Client: The target is a YwqK family toxin-antitoxin system antitoxin from Porphyromonas, possibly just one domain of it: MCLISFGEDRPSPTGVYESRYPDGTLRERCAYKDYKWEGLFERWHPNGQLSERCFYRGGLLDGLSEWWLDNGQISIRRTYKRGKLDGLYEEWYDNGQLKFRVECRCGRPHGLFQEWYDTGELKSSVMCNNGEIEKQWRQ

The starting nanobody, numbered sequentially along its chain, is: QVQLQESGGGLVQAGGSLRLSCAASGSISEDSEMTWYRQAPGKQREWVATMSPFNYKSYASSVEGRFTLSRDNAKNTVYLQMNSLKPEDTAVYYCNLREERGRYWGQGTQVTVSS

Modelled complex:
């Protein structure tokens, strides 16, 4: 969630708001409409690289949400629709190798769910239906 | 605001076990992510294990097979069972919660493994 700052006056109900680390480096930027998150939310690591980028609509995650390590490597990517996971959800190991990938619908695994070892070797591949793994799919 | 409280650290001999707890002050959503990190003196913070959505559990290679994540949703708590502990596991262990309303850190709990 985007927090402007503890102890500061609340921002206007609509606008773009920022917060900074003690050294003045940008820490967080978020947009509001009618007292709700609306549009782009971004957060940065202390070294100035982007750490988080999410999209909100009416106060709910809607669209792509991405998280990065402080070296610029992607760590997590999720697709949301009206606050629920809907679309692709991926995570990576710190070495940049894909850890798992799962298709989601309405907040549940629905479709292919794959995972890999940090070597890049496939560990498992299953099909899910509304949160349940189908036994006939084992690759 | 969610507050996190780690517990369960202590001094243990090599080969021993400890169970760390990370208790949240409120409900943990289904699409939240709870991560354990550790930091030894003079070293950078190191990823240990993550409880991802859909109860997906992942572990750093240095701890896989020895450490196990579990969750008690009634207590809003995630556990890290640490078996076959080695002196190299000595560190302060931190939990981190990422969820829709924010990212939260605990204060840390010391684990010391004597040879």
């Amino acid at each position: 969630m985007c927090l402007i700052s503890f102890g500061e006056d609340r921002p206007s109900p609509t606008g773009v708001y920022e917060s900074r680390y003690p050294d003045g480096t940008l820490r967080e930027r978020c947009a509001y409409k009618d007292y709700k998150w609306e549009g782009l939310f971004e957060r940065w690591h202390p070294n100035g690289q982007l750490s988080e980028r999410c999209f909100y609509r009416g106060g709910l995650l809607d669209g792509l949400s991405e998280w990065w390590l402080d070296n610029g490597q992607i760590s997590i990517r999720r697709t949301y629709k009206r606050g629920k996971l809907d679309g692709l959800y991926e995570e990576w190991y710190d070495n940049g190798q894909l850890k798992f990938r799962v298709e989601c619908r309405c907040g549940r695994p629905h479709g292919l769910f794959q995972e890999w070892y940090d070597t890049g070797e496939l560990k498992s591949s299953v099909m899910c239906n509304n949160g349940e793994i189908e036994k006939q799919w084992r690759q | 605001q969610v507050q996190l409280q780690e517990s369960g650290g202590g001094l243990v001999q090599a080969g021993g076990s400890l169970r760390l707890s990370c208790a949240a002050s409120g409900s943990i959503s289904e699409d939240s992510e709870m991560t354990w990190y550790r930091q030894a003196p003079g070293k950078q913070r190191e990823w240990v294990a993550t409880m991802s959505p859909f109860n997906y559990k992942s572990y750093a290679s240095s701890v896989e097979g020895r450490f196990t994540l579990s969750r008690d949703n009634a207590k809003n708590t995630v556990y890290l069972q640490m078996n076959s502990l080695k002196p190299e596991d000595t560190a302060v262990y931190y939990c981190n919660l990422r969820e829709e309303r924010g990212r939260y850190w605990g204060q840390g709990t010391q684990v010391t493994v004597s040879s």

Consultant: All structures and outcomes here are computed predictions of the interface, untested by experiment.

Client: The first step is S52->N, in the nanobody's CDR2. How does it fare?

Consultant: It brings a large predicted loss. S52 hydrogen bonds to the target's E91 and rests against its F100, both on strands. Asparagine can also form hydrogen bonds, but it is bulkier and may not fit. The variant has no reliable pose, so that is only an inference, and we keep serine.

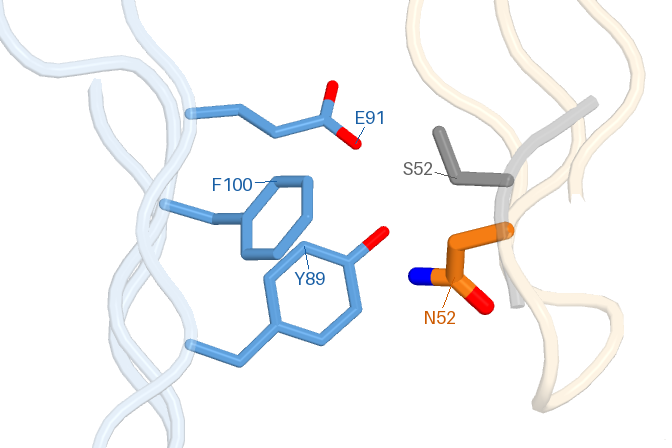
S52->N near the target's Y89, E91 and F100, with the old side chain gray, the new one orange and target residues blue. These views use one predicted model apiece and draw its polar contacts as dashes; only those that persist from model to model count as bonds in the text.

Client: What about P53->D, next door?

Consultant: It comes out far behind the starting design in the prediction. P53 lies against the target's R78 and Y89. Aspartate could in principle pair with that arginine, yet no dependable pose emerges. Proline offers a nonpolar ring and restricts the backbone, and losing either could matter.

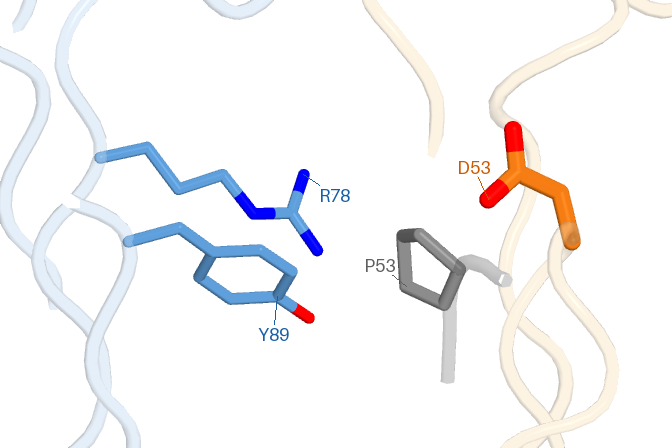
P53->D laid onto the earlier design's pose, with the target's R78 and Y89.

Client: And the substitution S52->T?

Consultant: That variant is predicted to bind much more weakly, and cannot be placed with confidence. Threonine retains a hydroxyl that could reach the target's E91, adding only a methyl group. Even that small branch seems too much beside the target's F100.

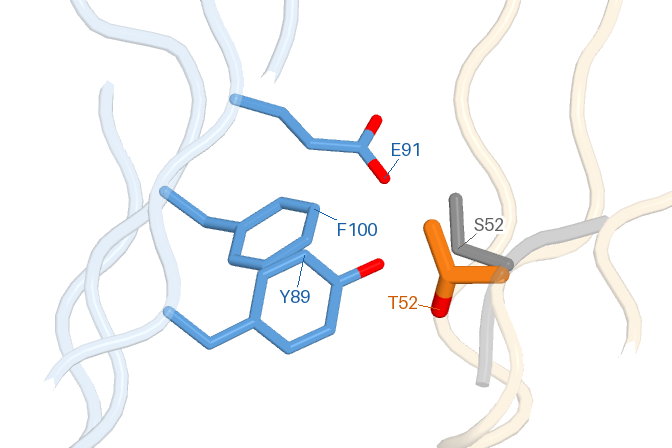
S52->T laid onto the earlier design's pose, with the target's Y89, E91 and F100.

Client: How does P53->E do?

Consultant: The predicted loss is large. Glutamate reaches farther than aspartate, but it too gives up the ring that sits against the target's R78 and Y89, and its placement is uncertain. A nearby positive charge apparently does not make this a good site for an acid.

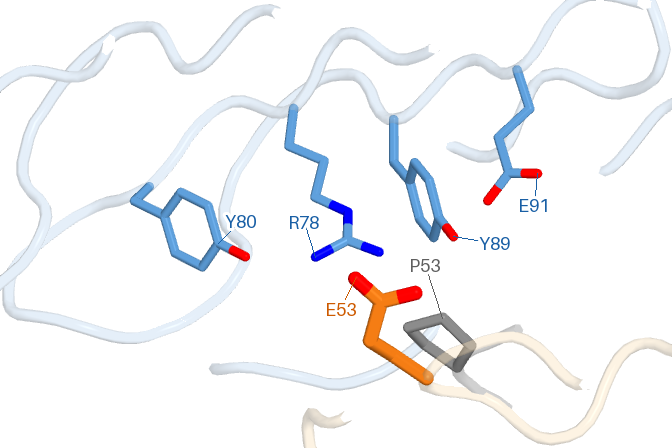
P53->E laid onto the earlier design's pose, with the target's R78, Y80, Y89 and E91.

Client: What happens with F54->S, also in CDR2?

Consultant: It falls far behind in the prediction. F54 nestles in a largely nonpolar pocket formed by the target's Y89, V102 and C104 on strands and L85, G107, R108 and P109 in loops. A small polar serine would leave most of that space empty, which may be why no convincing pose appears.

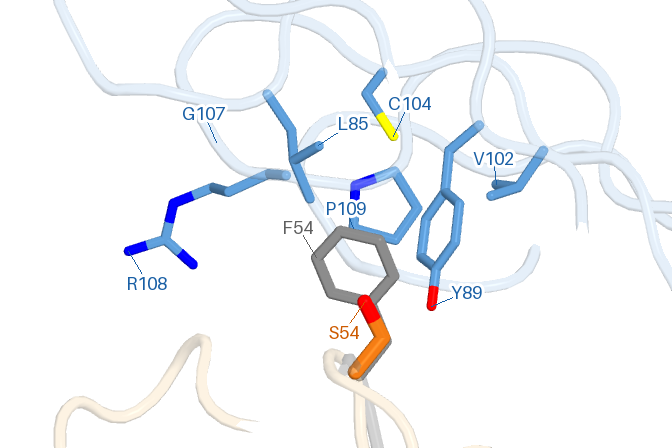
F54->S laid onto the earlier design's pose, with the target's L85, Y89, V102, C104 and G107 to P109.

Client: Where does P53->T land?

Consultant: It is a clear predicted loss, though milder than with the acids. Threonine is compact and uncharged, so it may better approximate proline against the target's R78 and Y89. It still lacks the ring and gives no trustworthy pose, so proline stays.

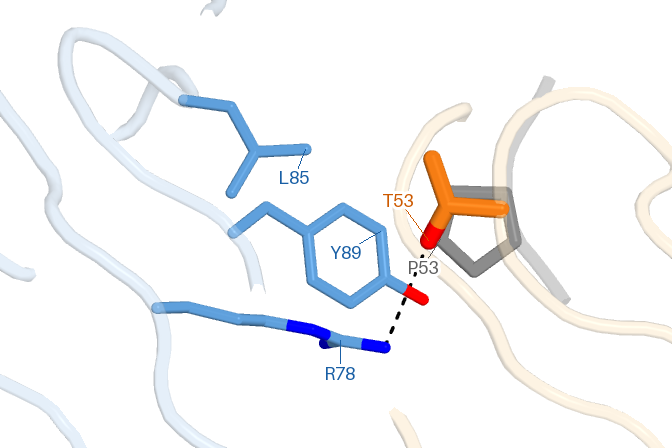
P53->T with the target's R78, L85 and Y89.

Client: What does S52->L do?

Consultant: The model expects much weaker binding, with no settled pose. Leucine might seem a natural partner for the target's F100, but it cannot hydrogen bond to E91 through its side chain. Like asparagine and threonine, it also needs more room than serine.

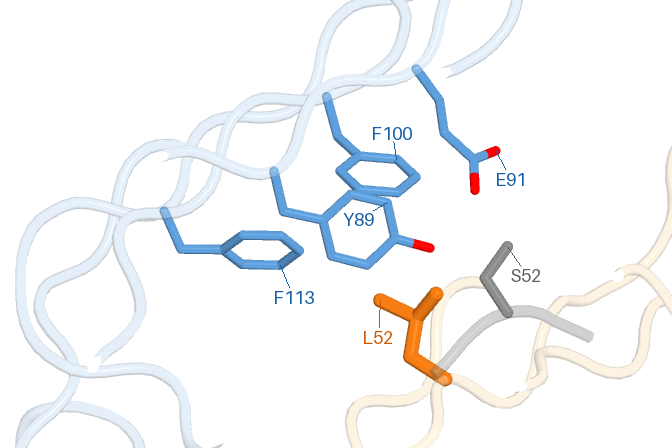
S52->L with the target's Y89, E91, F100 and F113.

Client: Turning to CDR1, what about D31->S?

Consultant: The prediction is essentially level with the starting design. D31 makes a backbone hydrogen bond to the target's R78, whereas S31 leans on the target's L85. The pose moves: the nanobody's R45 meets the target's F6, P53 reaches L85, and E33 escapes the like-charged E91. However, the nanobody's R98 approaches the positive R78, and S58 loses its hydrogen bond and packing with the target's K99. These changes seem to cancel, and the substitution is not kept.

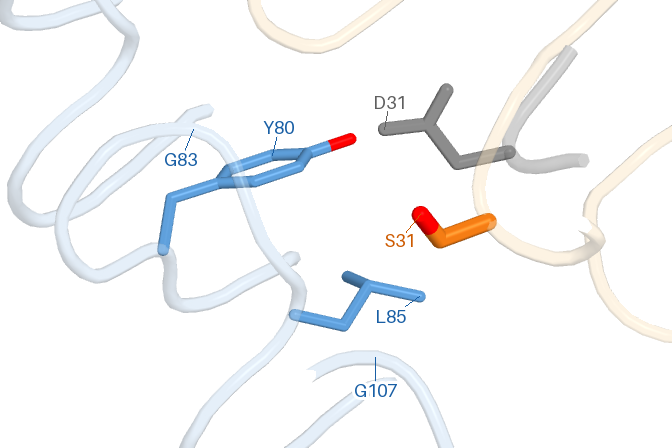
D31->S with the target's Y80, G83, L85 and G107.

Client: How about F54->Y?

Consultant: A large predicted loss follows. Tyrosine preserves the ring but adds a hydroxyl at its tip. The pocket lined by the target's L85, V102 and C104 may have neither room nor a partner for that group, though the pose is too uncertain to tell.

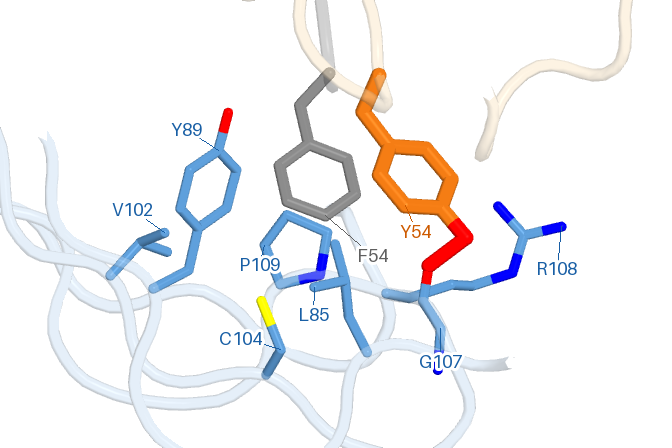
F54->Y with the target's L85, Y89, V102, C104 and G107 to P109.

Client: And S52->D?

Consultant: It ends up far behind in the prediction, without a reliable pose. Aspartate would put a negative charge where serine hydrogen bonds to the target's acidic E91. Repulsion could contribute, but the neutral replacements also lose heavily, so limited space is the simplest shared explanation.

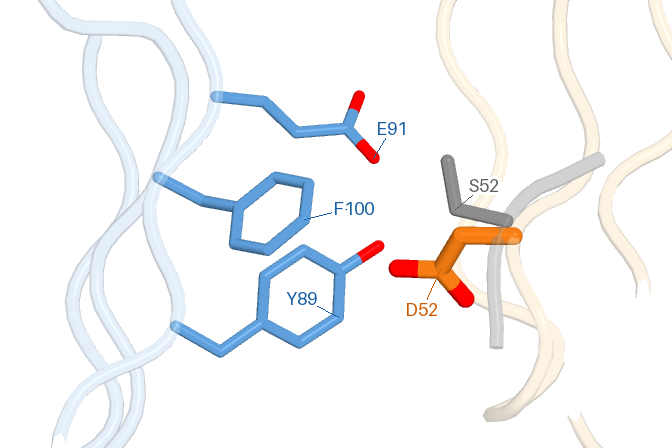
S52->D laid onto the earlier design's pose, with the target's Y89, E91 and F100.

Client: What comes of F54->M?

Consultant: It is predicted to bind far more weakly. Methionine is nonpolar but flexible, and lacks the flat face that phenylalanine presents among the target's L85, Y89 and P109. No firm pose emerges, suggesting that this pocket needs the proper shape as well as hydrophobicity.

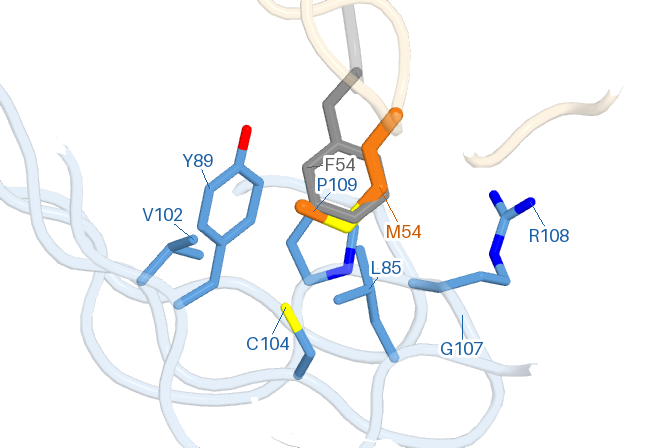
F54->M with the target's L85, Y89, V102, C104 and G107 to P109.

Client: In CDR3, how does R101->G fare?

Consultant: It gives a predicted gain and becomes the best design so far. Neither the arginine nor the glycine touches the target consistently, so the contacts do not explain this. The pose shifts, and perhaps glycine's flexibility lets the loop settle differently.

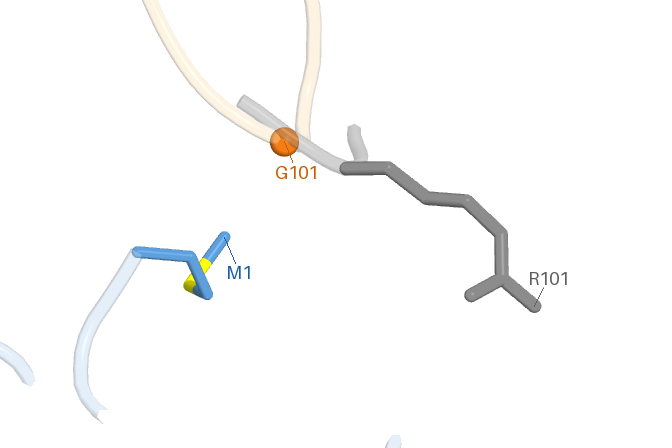
R101->G with the target's M1.

Client: With G101 in place, what does D31->N do?

Consultant: It comes out ahead of the best design so far in the prediction, and is carried forward. In place of D31's backbone hydrogen bond to the target's R78, N31 hydrogen bonds to the backbone of the target's L85 and G107 and packs against both. Its amide can donate hydrogen bonds, which aspartate's carboxylate cannot. Since serine made no difference in the starting design, removing the charge is probably not the whole explanation.

The pose also adjusts. The nanobody's E100 forms a salt bridge with the target's K84, and its R103 hydrogen bonds to the target's Y56, although its R98 moves near the like-charged R43.

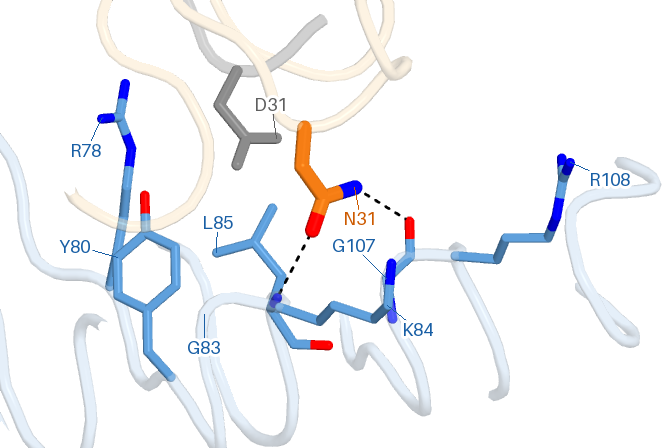
D31->N with the target's R78, Y80, G83, K84, L85, G107 and R108.

Client: What about F54->W on that design?

Consultant: Against the best design so far, it is a large predicted loss. The double ring is probably too big for the space F54 fills between the target's L85, Y89, C104 and G107 to P109, and no credible pose is found. Phenylalanine stays, having outperformed smaller, more flexible and larger replacements.

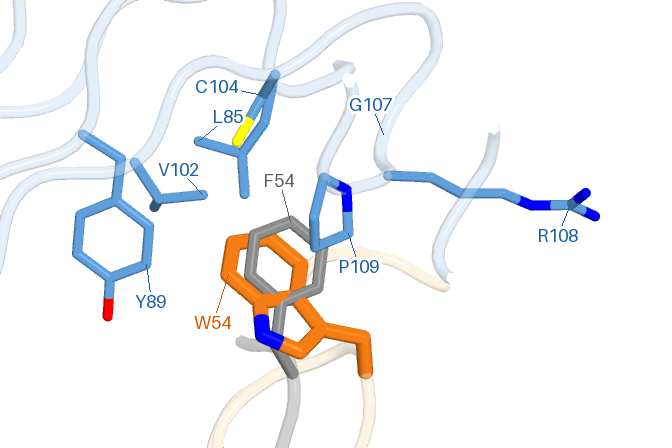
F54->W with the target's L85, Y89, V102, C104 and G107 to P109.

Client: And R98->L, in CDR3?

Consultant: It is predicted to bind more tightly than the best design so far, and is kept. R98 forms a salt bridge with the target's E52 but sits near the target's positive R43. L98 instead packs against the target's W67. Nonpolar contact and relief from repulsion plausibly outweigh the lost bridge.

The pose shifts here too. N31 gives up its backbone partners L85 and G107 and its packing on L85. It now makes a backbone hydrogen bond to the target's R78, lies against Y80 and hydrogen bonds to the backbone of G83, so the gain may not be purely local.

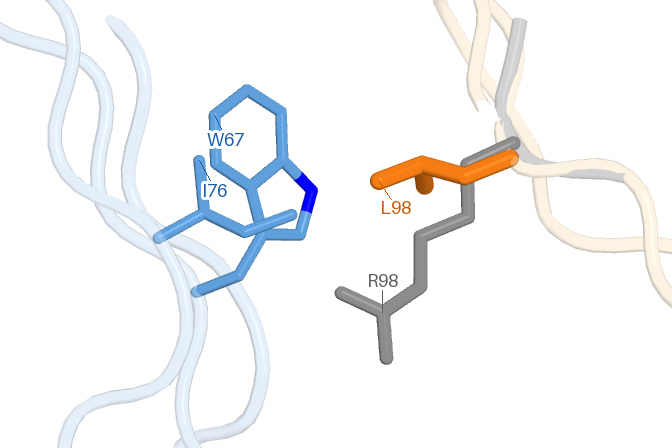
R98->L with the target's W67 and I76, the old binder laid onto the new pose.

Client: Which design is best overall?

Consultant: The one combining R101->G, D31->N and R98->L. It comes out far ahead of the start in the prediction, with a confidently modelled interface. Its sequence is: QVQLQESGGGLVQAGGSLRLSCAASGSISENSEMTWYRQAPGKQREWVATMSPFNYKSYASSVEGRFTLSRDNAKNTVYLQMNSLKPEDTAVYYCNLLEEGGRYWGQGTQVTVSS

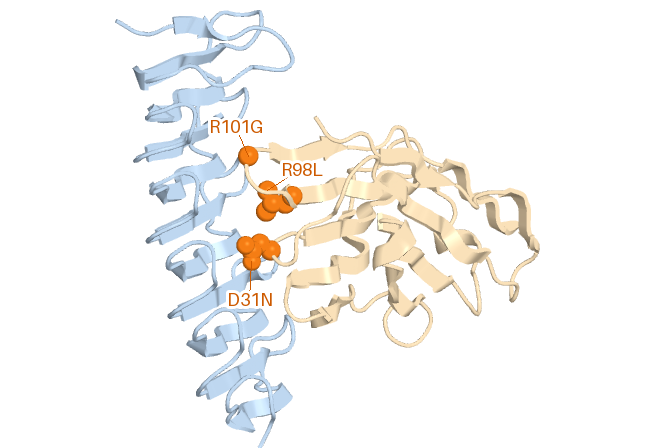
The whole final complex, with the target pale blue, the binder pale orange and side chains that differ from the start as orange spheres.

Client: So what does this target want from a binder?

Consultant: The predictions favor a closely fitting CDR2: a small serine at 52 hydrogen bonding to the target's E91, proline at 53 against R78 and Y89, and phenylalanine at 54 in the pocket around L85, C104 and P109. They disfavor extra bulk at 52, acids or threonine at 53, and every tested departure from phenylalanine's size and shape at 54.

Around that core, they favor a neutral amide at 31 near the target's loop backbone, and leucine at 98 against W67 rather than a positive charge near R43. They also prefer glycine at 101, whose backbone hydrogen bonds to R43 in the final model.

Other modelled contacts are untested by substitution. The nanobody's E30, E33 and E64 pair with the target's K84, R78 and K123, respectively, though E33 remains near the acidic E91. Its W47 lies against Y93 and K99, its S58 hydrogen bonds to K99, and its Y56 packs against F100 and F113 while hydrogen bonding to E115. Overall, the predictions favor leaving positions 52 to 54 intact and tuning CDR1 and CDR3 around them.